The target is a DUF2846 domain-containing protein from Aeromonas.

Target sequence: MCKSYAVIMAMTFLIMGGCSSVPEQDPSTPSIIQAKSFSPAPEGKGYVYLFRDTYGDDYLKTYVNDKPLVGFDKYNNTLNKSFFFLKLDSGRTYKLGTISHLGKNEMGLTVESGKTYYVCLNPNRGILPSQRDLVILTEQKEIEDAQKSILESIMNNP

Starting minibinder sequence: SEEAVREAEKIFREAREEFYEKYLKKPSEEAYRFLAKVMIGLPEDEIEDLEKFLKALKKALEEGKSNKELFEVFEKYFLAFIEKLKQ

Modelled complex:
Amino acid sequence: MCKSYAVIMAMTFLIMGGCSSVPEQDPSTPSIIQAKSFSPAPEGKGYVYLFRDTYGDDYLKTYVNDKPLVGFDKYNNTLNKSFFFLKLDSGRTYKLGTISHLGKNEMGLTVESGKTYYVCLNPNRGILPSQRDLVILTEQKEIEDAQKSILESIMNNP
Amino acid sequence: SEEAVREAEKIFREAREEFYEKYLKKPSEEAYRFLAKVMIGLPEDEIEDLEKFLKALKKALEEGKSNKELFEVFEKYFLAFIEKLKQ
Repeated sequence: MCKSYAVIMAMTFLIMGGCSSVPEQDPSTPSIIQAKSFSPAPEGKGYVYLFRDTYGDDYLKTYVNDKPLVGFDKYNNTLNKSFFFLKLDSGRTYKLGTISHLGKNEMGLTVESGKTYYVCLNPNRGILPSQRDLVILTEQKEIEDAQKSILESIMNNP
Repeated sequence: SEEAVREAEKIFREAREEFYEKYLKKPSEEAYRFLAKVMIGLPEDEIEDLEKFLKALKKALEEGKSNKELFEVFEKYFLAFIEKLKQ
């Protein structure tokens, strides 16, 4: 199901002026341990995982309330196999958004106390889980798959 | 900042060179996707400006504009981005 690209794309650098090497990430970092533990959100807060696990290298910018989220890529591209872990105040509505060559997608999320939300970042806008963008996962199997993906992914802005 | 302006100008020169070498004669959908990628990758672009660019570029694509004309749309918005950085 997940495809393994071994190697190939390196030879077709489109506009990658200076390769942005993926920074090393220390897995013992407390914020990473916390995010990857999938512990429940405390009272007054909700947790939101925004994660990308797709084919291809299309650029995707992710934002909350019109502010781009900061990640590893200095160009504010949301890398494939990366995630954001947001600790948000409950009782508020946040505008989540993505933008790619396929266009802009936005949704409102009212965060409930103690709730955790898993949101796909896939610019393809298909109806299959692996093709959807800004979709909150509600089925337990999908959530388990998201957690596995996040465990193998790089945490943005730890 | 002056650093941000220099970086943006470098990105533009590299994108122009790559576009004219690799994309000028490609199918217009590929040219479109390349130009969109460059603009989406800008570190300090505002979401509203990015959306305006993508809509303008997509409209030009749908109207059957040439790849050179697609580049001109990109250039207009990229130079506007650089001017904002200078302020």

Nothing here was measured in a laboratory: all structures are predicted, and each effect is judged by a computed score for the interface.

## Step 1: Glu18

Replacing glutamate 18 with isoleucine in the binder's first helix is strongly disfavored by the calculation. Glu18 has no consistent target partner, yet the variant cannot be docked reliably, so the contacts do not explain the loss. The starting design remains the template, the best design so far and the basis for the next replacement.

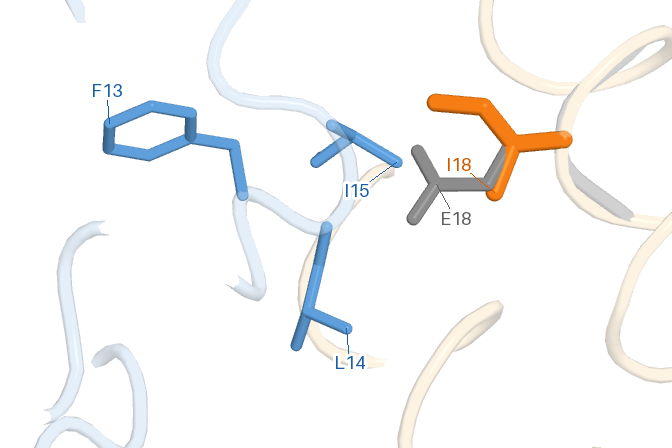
Glutamate 18 (gray) to isoleucine (orange), overlaid on the template's pose, with target Phe13, Leu14 and Ile15 in blue. The close-ups each come from a single predicted structure, whose polar contacts are dashed; the description keeps to bonds found in a majority of the models.

## Step 2: Lys37

Changing lysine 37 to glutamate in the second helix gives a design that is superior by the score. The lysine rests against target Tyr59. Glutamate keeps that contact and adds hydrogen bonds to the Tyr59 backbone and target His101. As the binder repositions, its Arg33 gains a salt bridge to target Asp57, and its Ile47 takes over from Leu54 against target Ile99.

The new polar bonds plausibly outweigh the repulsion between Glu37 and nearby target Asp58. This variant becomes the template.

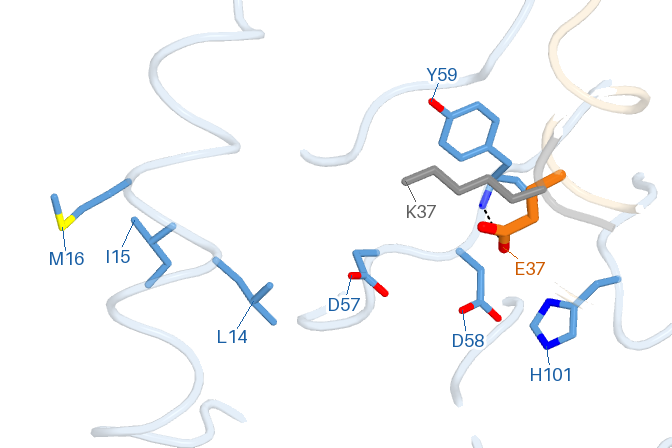
Lysine 37 to glutamate, with target Asp57, Asp58, Tyr59 and His101 among the residues drawn.

## Step 3: Ala36

With alanine 36 changed to arginine, the design is predicted to bind much more weakly. The alanine's methyl group, on the second helix, lies against target His101, while the arginine variant finds no dependable placement. There is probably too little room for a long, charged side chain, and Ala36 stays.

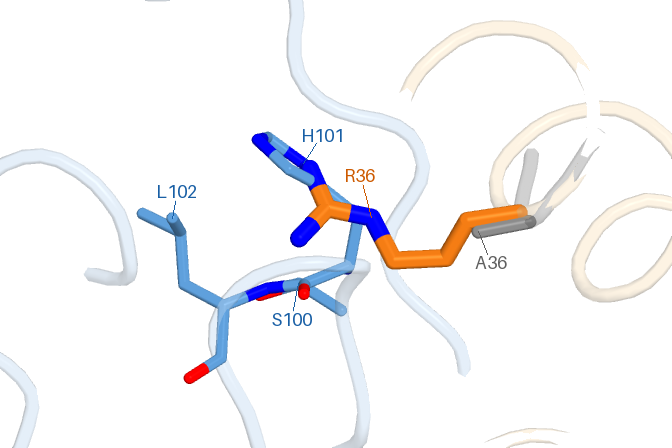
Alanine 36 to arginine, overlaid on the template's pose beside target Ser100, His101 and Leu102.

## Step 4: Arg33

The replacement of arginine 33 with asparagine is far inferior by the score. From the second helix, Arg33 forms salt bridges with target Asp57 and Asp58 and leans on His101. Asparagine is short and neutral, so it cannot supply that charge pairing, which may be why the model no longer settles on a complex. The template keeps arginine.

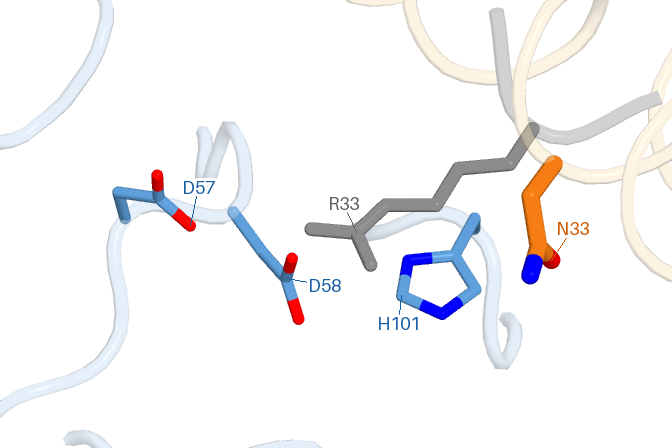
Arginine 33 to asparagine, with target Asp57, Asp58 and His101.

## Step 5: Ile11

Shortening isoleucine 11 to valine in the first helix leaves the score essentially level. In the template, Ile11 has no persistent target contact, whereas valine meets target Tyr75. Binder Leu54 also replaces Ile47 against target Ile99. These small hydrophobic rearrangements seem to bring no net benefit, and the replacement is not carried forward.

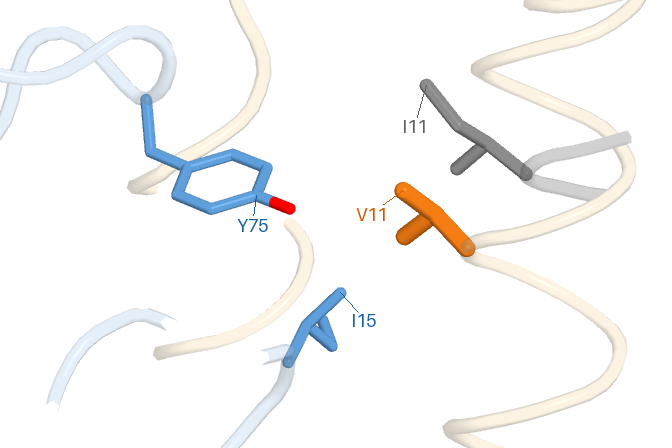
Isoleucine 11 to valine, with target Ile15 and Tyr75.

## Step 6: Ile47

Isoleucine 47 to tyrosine, in the third helix, is heavily disfavored by the calculation. Ile47 nestles among target Lys61, Tyr63, Asp66, Pro68 and Ile99, where strand and loop residues meet. With tyrosine the binding arrangement becomes uncertain, suggesting that a long, rigid aromatic group does not fit this patch. Isoleucine is retained.

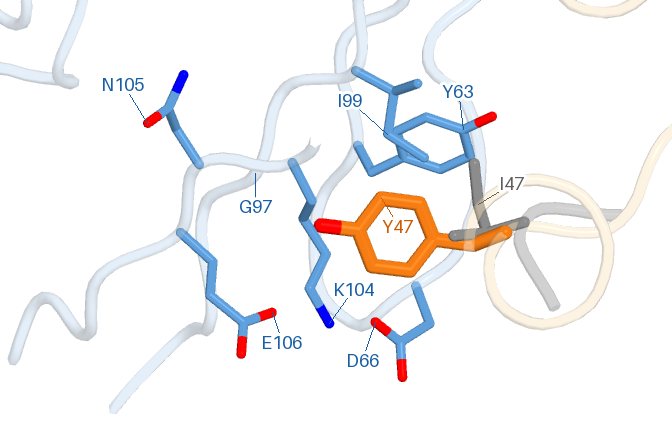
Isoleucine 47 to tyrosine, with target residues including Tyr63, Asp66, Ile99 and Lys104.

## Step 7: Glu51

When glutamate 51 is changed to aspartate, the design is predicted to bind more tightly. Both acids, on the third helix, lie against target Lys104 and form a salt bridge with it. With the shorter one the binder resettles: its Leu54 touches target Ile99 in place of Ile47, and its Glu37 gives up the hydrogen bond to target His101.

Aspartate may hold the same charge pair at a spacing that better suits the surrounding interface, though the contacts alone do not establish this. The template now carries Glu37 and Asp51.

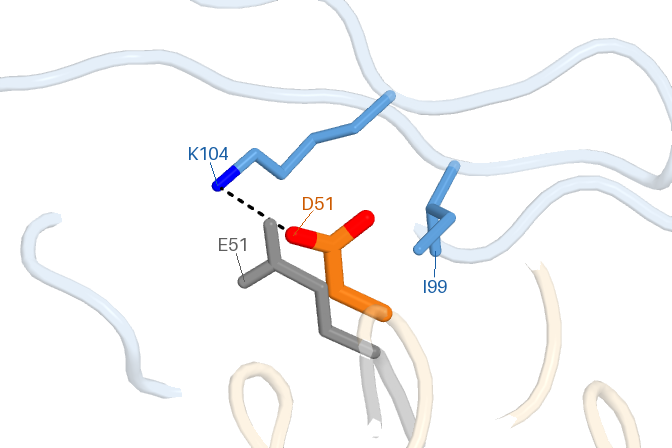
Glutamate 51 to aspartate, with target Ile99 and Lys104.

## Step 8: Arg33

Arginine 33 to lysine is neither favored nor disfavored by the calculation. Lysine preserves the salt bridge to target Asp58 and the contact with His101, but lacks the bridge to Asp57. Set beside the asparagine result, this suggests that a long, positive side chain reaching Asp58 is sufficient. The template is unchanged.

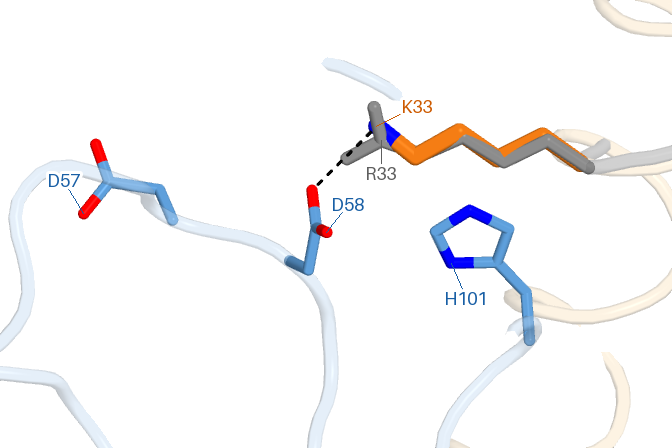
Arginine 33 to lysine, with target Asp57, Asp58 and His101.

## Step 9: Glu37

Changing glutamate 37 to serine yields a variant that is inferior by the score. Glutamate lies along target Tyr59 and hydrogen-bonds to its backbone, while serine only grazes target Tyr59 and Met11. The binder moves, and its Arg33 loses the bridge to target Asp57. Removing the repulsion with target Asp58 apparently does not repay the lost reach and hydrogen bond, so Glu37 stays.

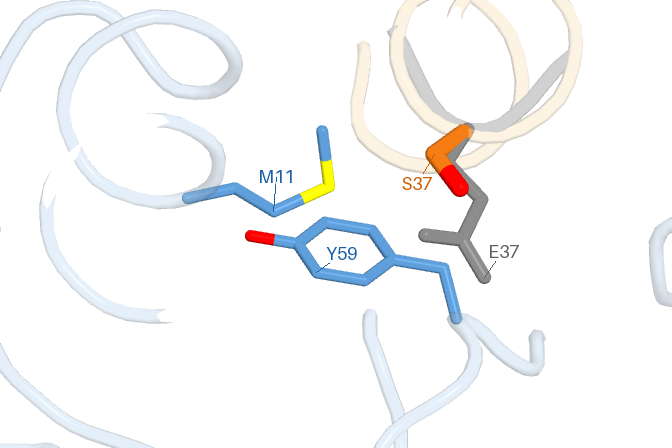
Glutamate 37 to serine near target Met11 and Tyr59, with the template overlaid on the new pose.

## Step 10: Leu42

Leucine 42 to aspartate, in the loop between the second and third helices, is predicted to weaken binding greatly. The backbone hydrogen bond from this position to target Lys61 survives, but the binder sits differently. Its Ile40 trades packing against target Tyr59 for Lys61, and its Ile47 leaves target Lys61 and Pro68 for Lys104.

Leucine may help shape the loop that positions these neighbors, so a side chain can matter even where the contact runs through the backbone. The template keeps Leu42.

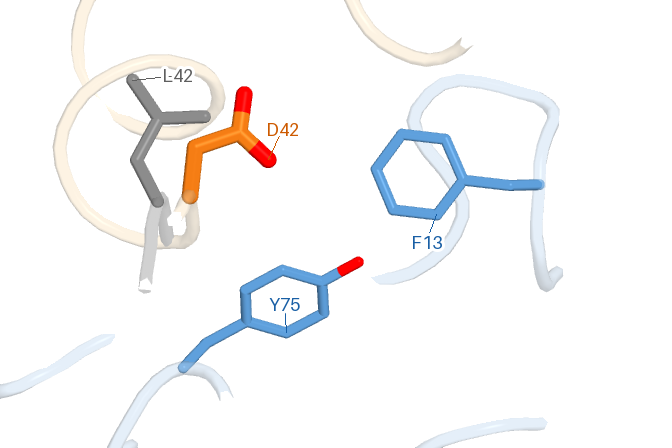
Leucine 42 to aspartate, with target Phe13 and Tyr75 and the template overlaid on the new pose.

## Step 11: Asp45

In the same loop, aspartate 45 to isoleucine scores about the same as the template. Aspartate only brushes target Lys61 and Pro68, and isoleucine makes fuller contact with Lys61. The position seems peripheral enough to accept either chemistry, and Asp45 is left in place.

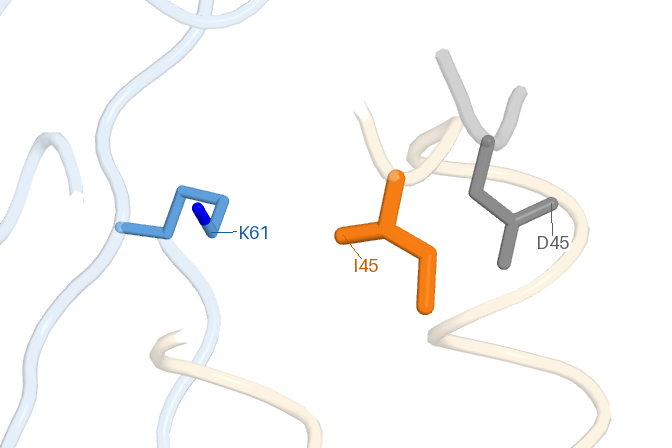
Aspartate 45 to isoleucine, with target Lys61.

## Step 12: Ala36

Alanine 36 to histidine proves far inferior by the score. Alanine sits against target His101, but the histidine variant yields no trustworthy complex. Because histidine is mostly neutral, size is a likelier explanation than charge for both this result and the arginine one. Alanine is kept.

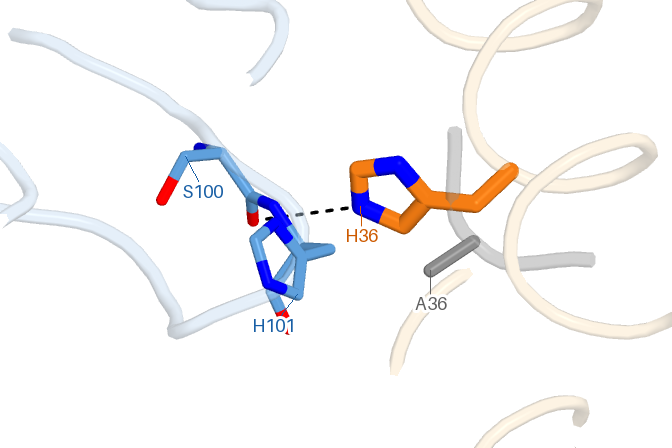
Alanine 36 to histidine, with target Ser100 and His101.

## Step 13: Leu54

Enlarging leucine 54 to phenylalanine in the third helix is sharply disfavored by the calculation. Leucine makes an aliphatic contact with target Ile99, and with phenylalanine the model cannot place the binder with any certainty. Both are hydrophobic, so the ring's bulk or flat shape is the probable obstacle. Leu54 remains.

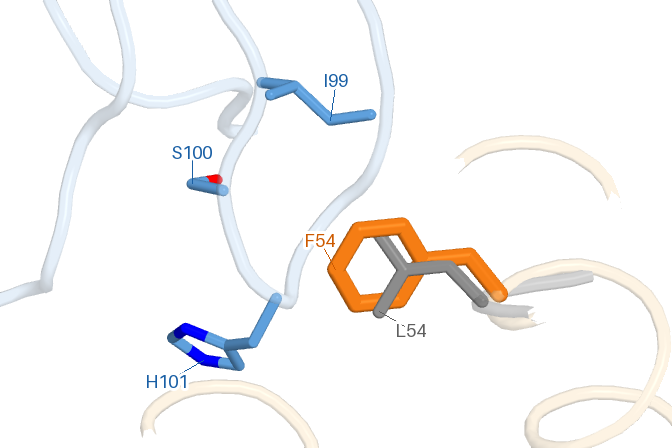
Leucine 54 to phenylalanine, overlaid on the template's pose beside target Ile99, Ser100 and His101.

## Step 14: Ile40

With isoleucine 40 changed to methionine in the second helix, much weaker binding is predicted. Isoleucine touches target Tyr59, Ser100 and His101. Methionine keeps Tyr59, Ser100 and the backbone hydrogen bond to target Lys61, but leaves His101 to lie against Lys61 and Ile99.

In the altered arrangement, binder Glu37 loses its hold on target Tyr59, binder Ile47 leaves target Lys61, and binder Glu48 approaches the like-charged target Asp66. The compact, branched isoleucine appears to keep the surfaces aligned, and it stays in the template.

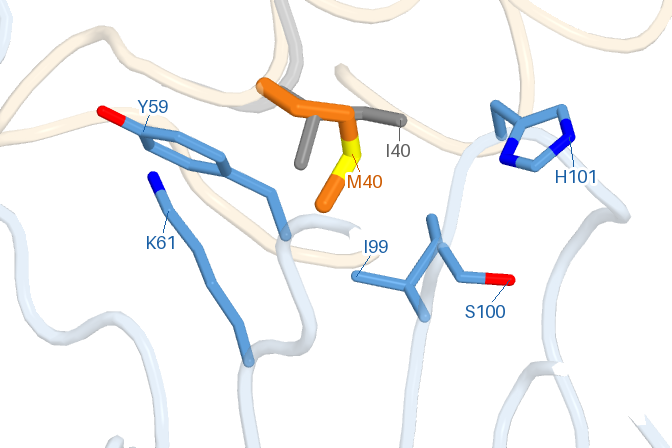
Isoleucine 40 to methionine among target Tyr59, Lys61, Ile99, Ser100 and His101, with the template overlaid on the new pose.

## Step 15: Arg33

Arginine 33 to histidine is strongly disfavored by the calculation. Histidine still meets target His101, but offers a hydrogen bond to Asp58 in place of arginine's salt bridges. The binder reorients, bringing its Glu37 against target Asp58 and its Lys58 into a hydrogen bond with the backbone of target Leu102. Its Ile47 meanwhile loses target Lys61, Asp66 and Pro68.

Together with asparagine and lysine, this points to a need for length and positive charge. Arg33 is retained.

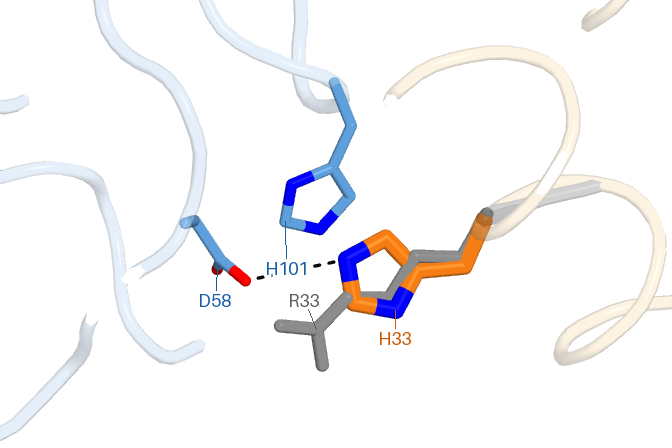
Arginine 33 to histidine near target Asp58 and His101, with the template overlaid on the new pose.

## Step 16: Asp51

Changing aspartate 51 to tyrosine makes the design far inferior by the score. Tyrosine cannot reproduce the salt bridge to target Lys104, and no reliable bound arrangement emerges. Since both acids support a complex, lost charge, added bulk or both may be responsible. The template keeps Asp51.

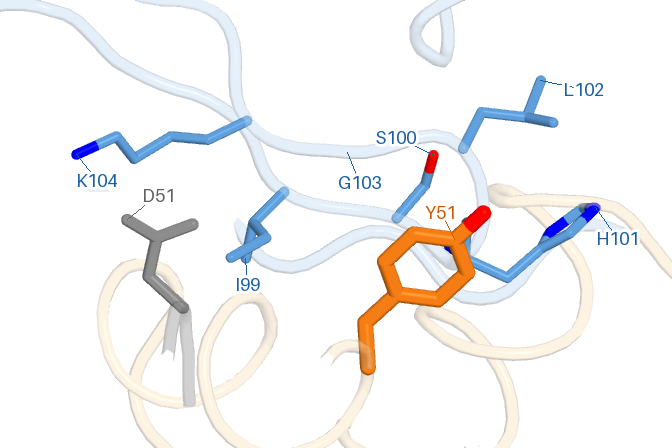
Aspartate 51 to tyrosine, overlaid on the template's pose beside target Ile99 through Lys104.

## Step 17: Ala36

Alanine 36 to threonine is predicted to bind far more weakly. Threonine still touches target His101, but the binder is displaced. Its Tyr32 no longer lies against His101, its Glu37 loses the hydrogen bond to target Tyr59, and its Ile47 parts from target Lys61. Even modest extra bulk seems to push neighboring contacts apart, so alanine stays.

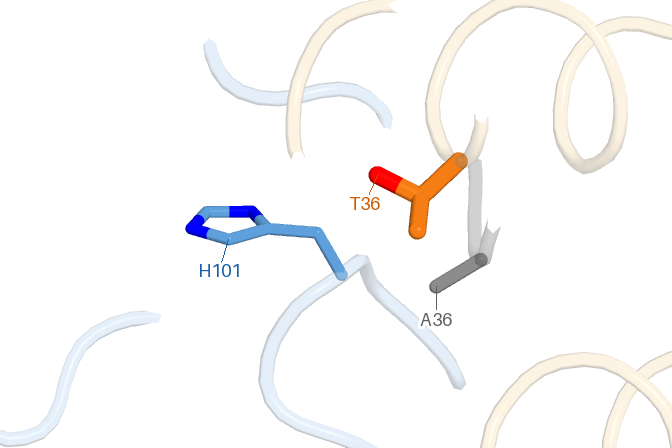
Alanine 36 to threonine, with target His101.

## What the predictions favor

The best design is the template from step 7, carrying lysine 37 to glutamate and glutamate 51 to aspartate. It is far superior to the start by the score, and its interface is predicted with confidence.

Final sequence: SEEAVREAEKIFREAREEFYEKYLKKPSEEAYRFLAEVMIGLPEDEIEDLDKFLKALKKALEEGKSNKELFEVFEKYFLAFIEKLKQ

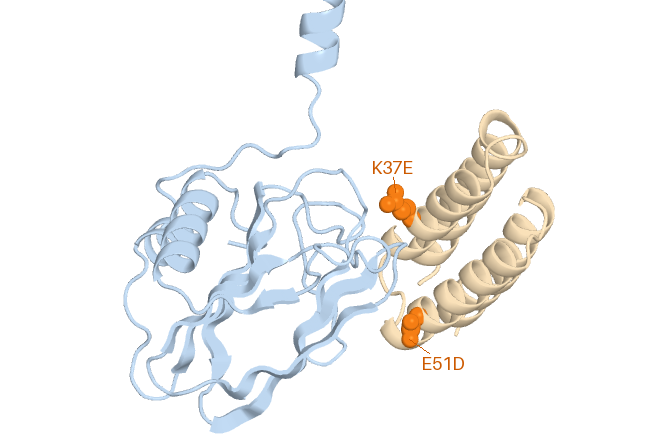
The final complex, with the target in pale blue, the binder in pale orange, and binder Glu37 and Asp51 as orange spheres.

On the binder's second helix, the predictions favor arginine or lysine at position 33, facing target Asp58, and glutamate at 37 to reach the backbone of target Tyr59. Position 36 is best kept as small as alanine against target His101, which binder Tyr32, never varied here, also engages. Isoleucine at 40 and leucine at loop position 42 are preferred where the binder's backbone bonds to target Lys61.

On the third helix, they favor aliphatic side chains: Ile47 against target Lys61, Tyr63, Asp66 and Pro68, and Leu54 against target Ile99. An acid at 51, preferably aspartate, pairs with target Lys104.

Binder positions 11 and 45 tolerate the replacements tried. The predictions argue against aromatic rings at 47, 51 and 54, extra bulk at 36, neutral residues at 33, serine at 37, methionine at 40 and aspartate at 42. They also favor keeping Glu18 over isoleucine, although it has no lasting contact with the target.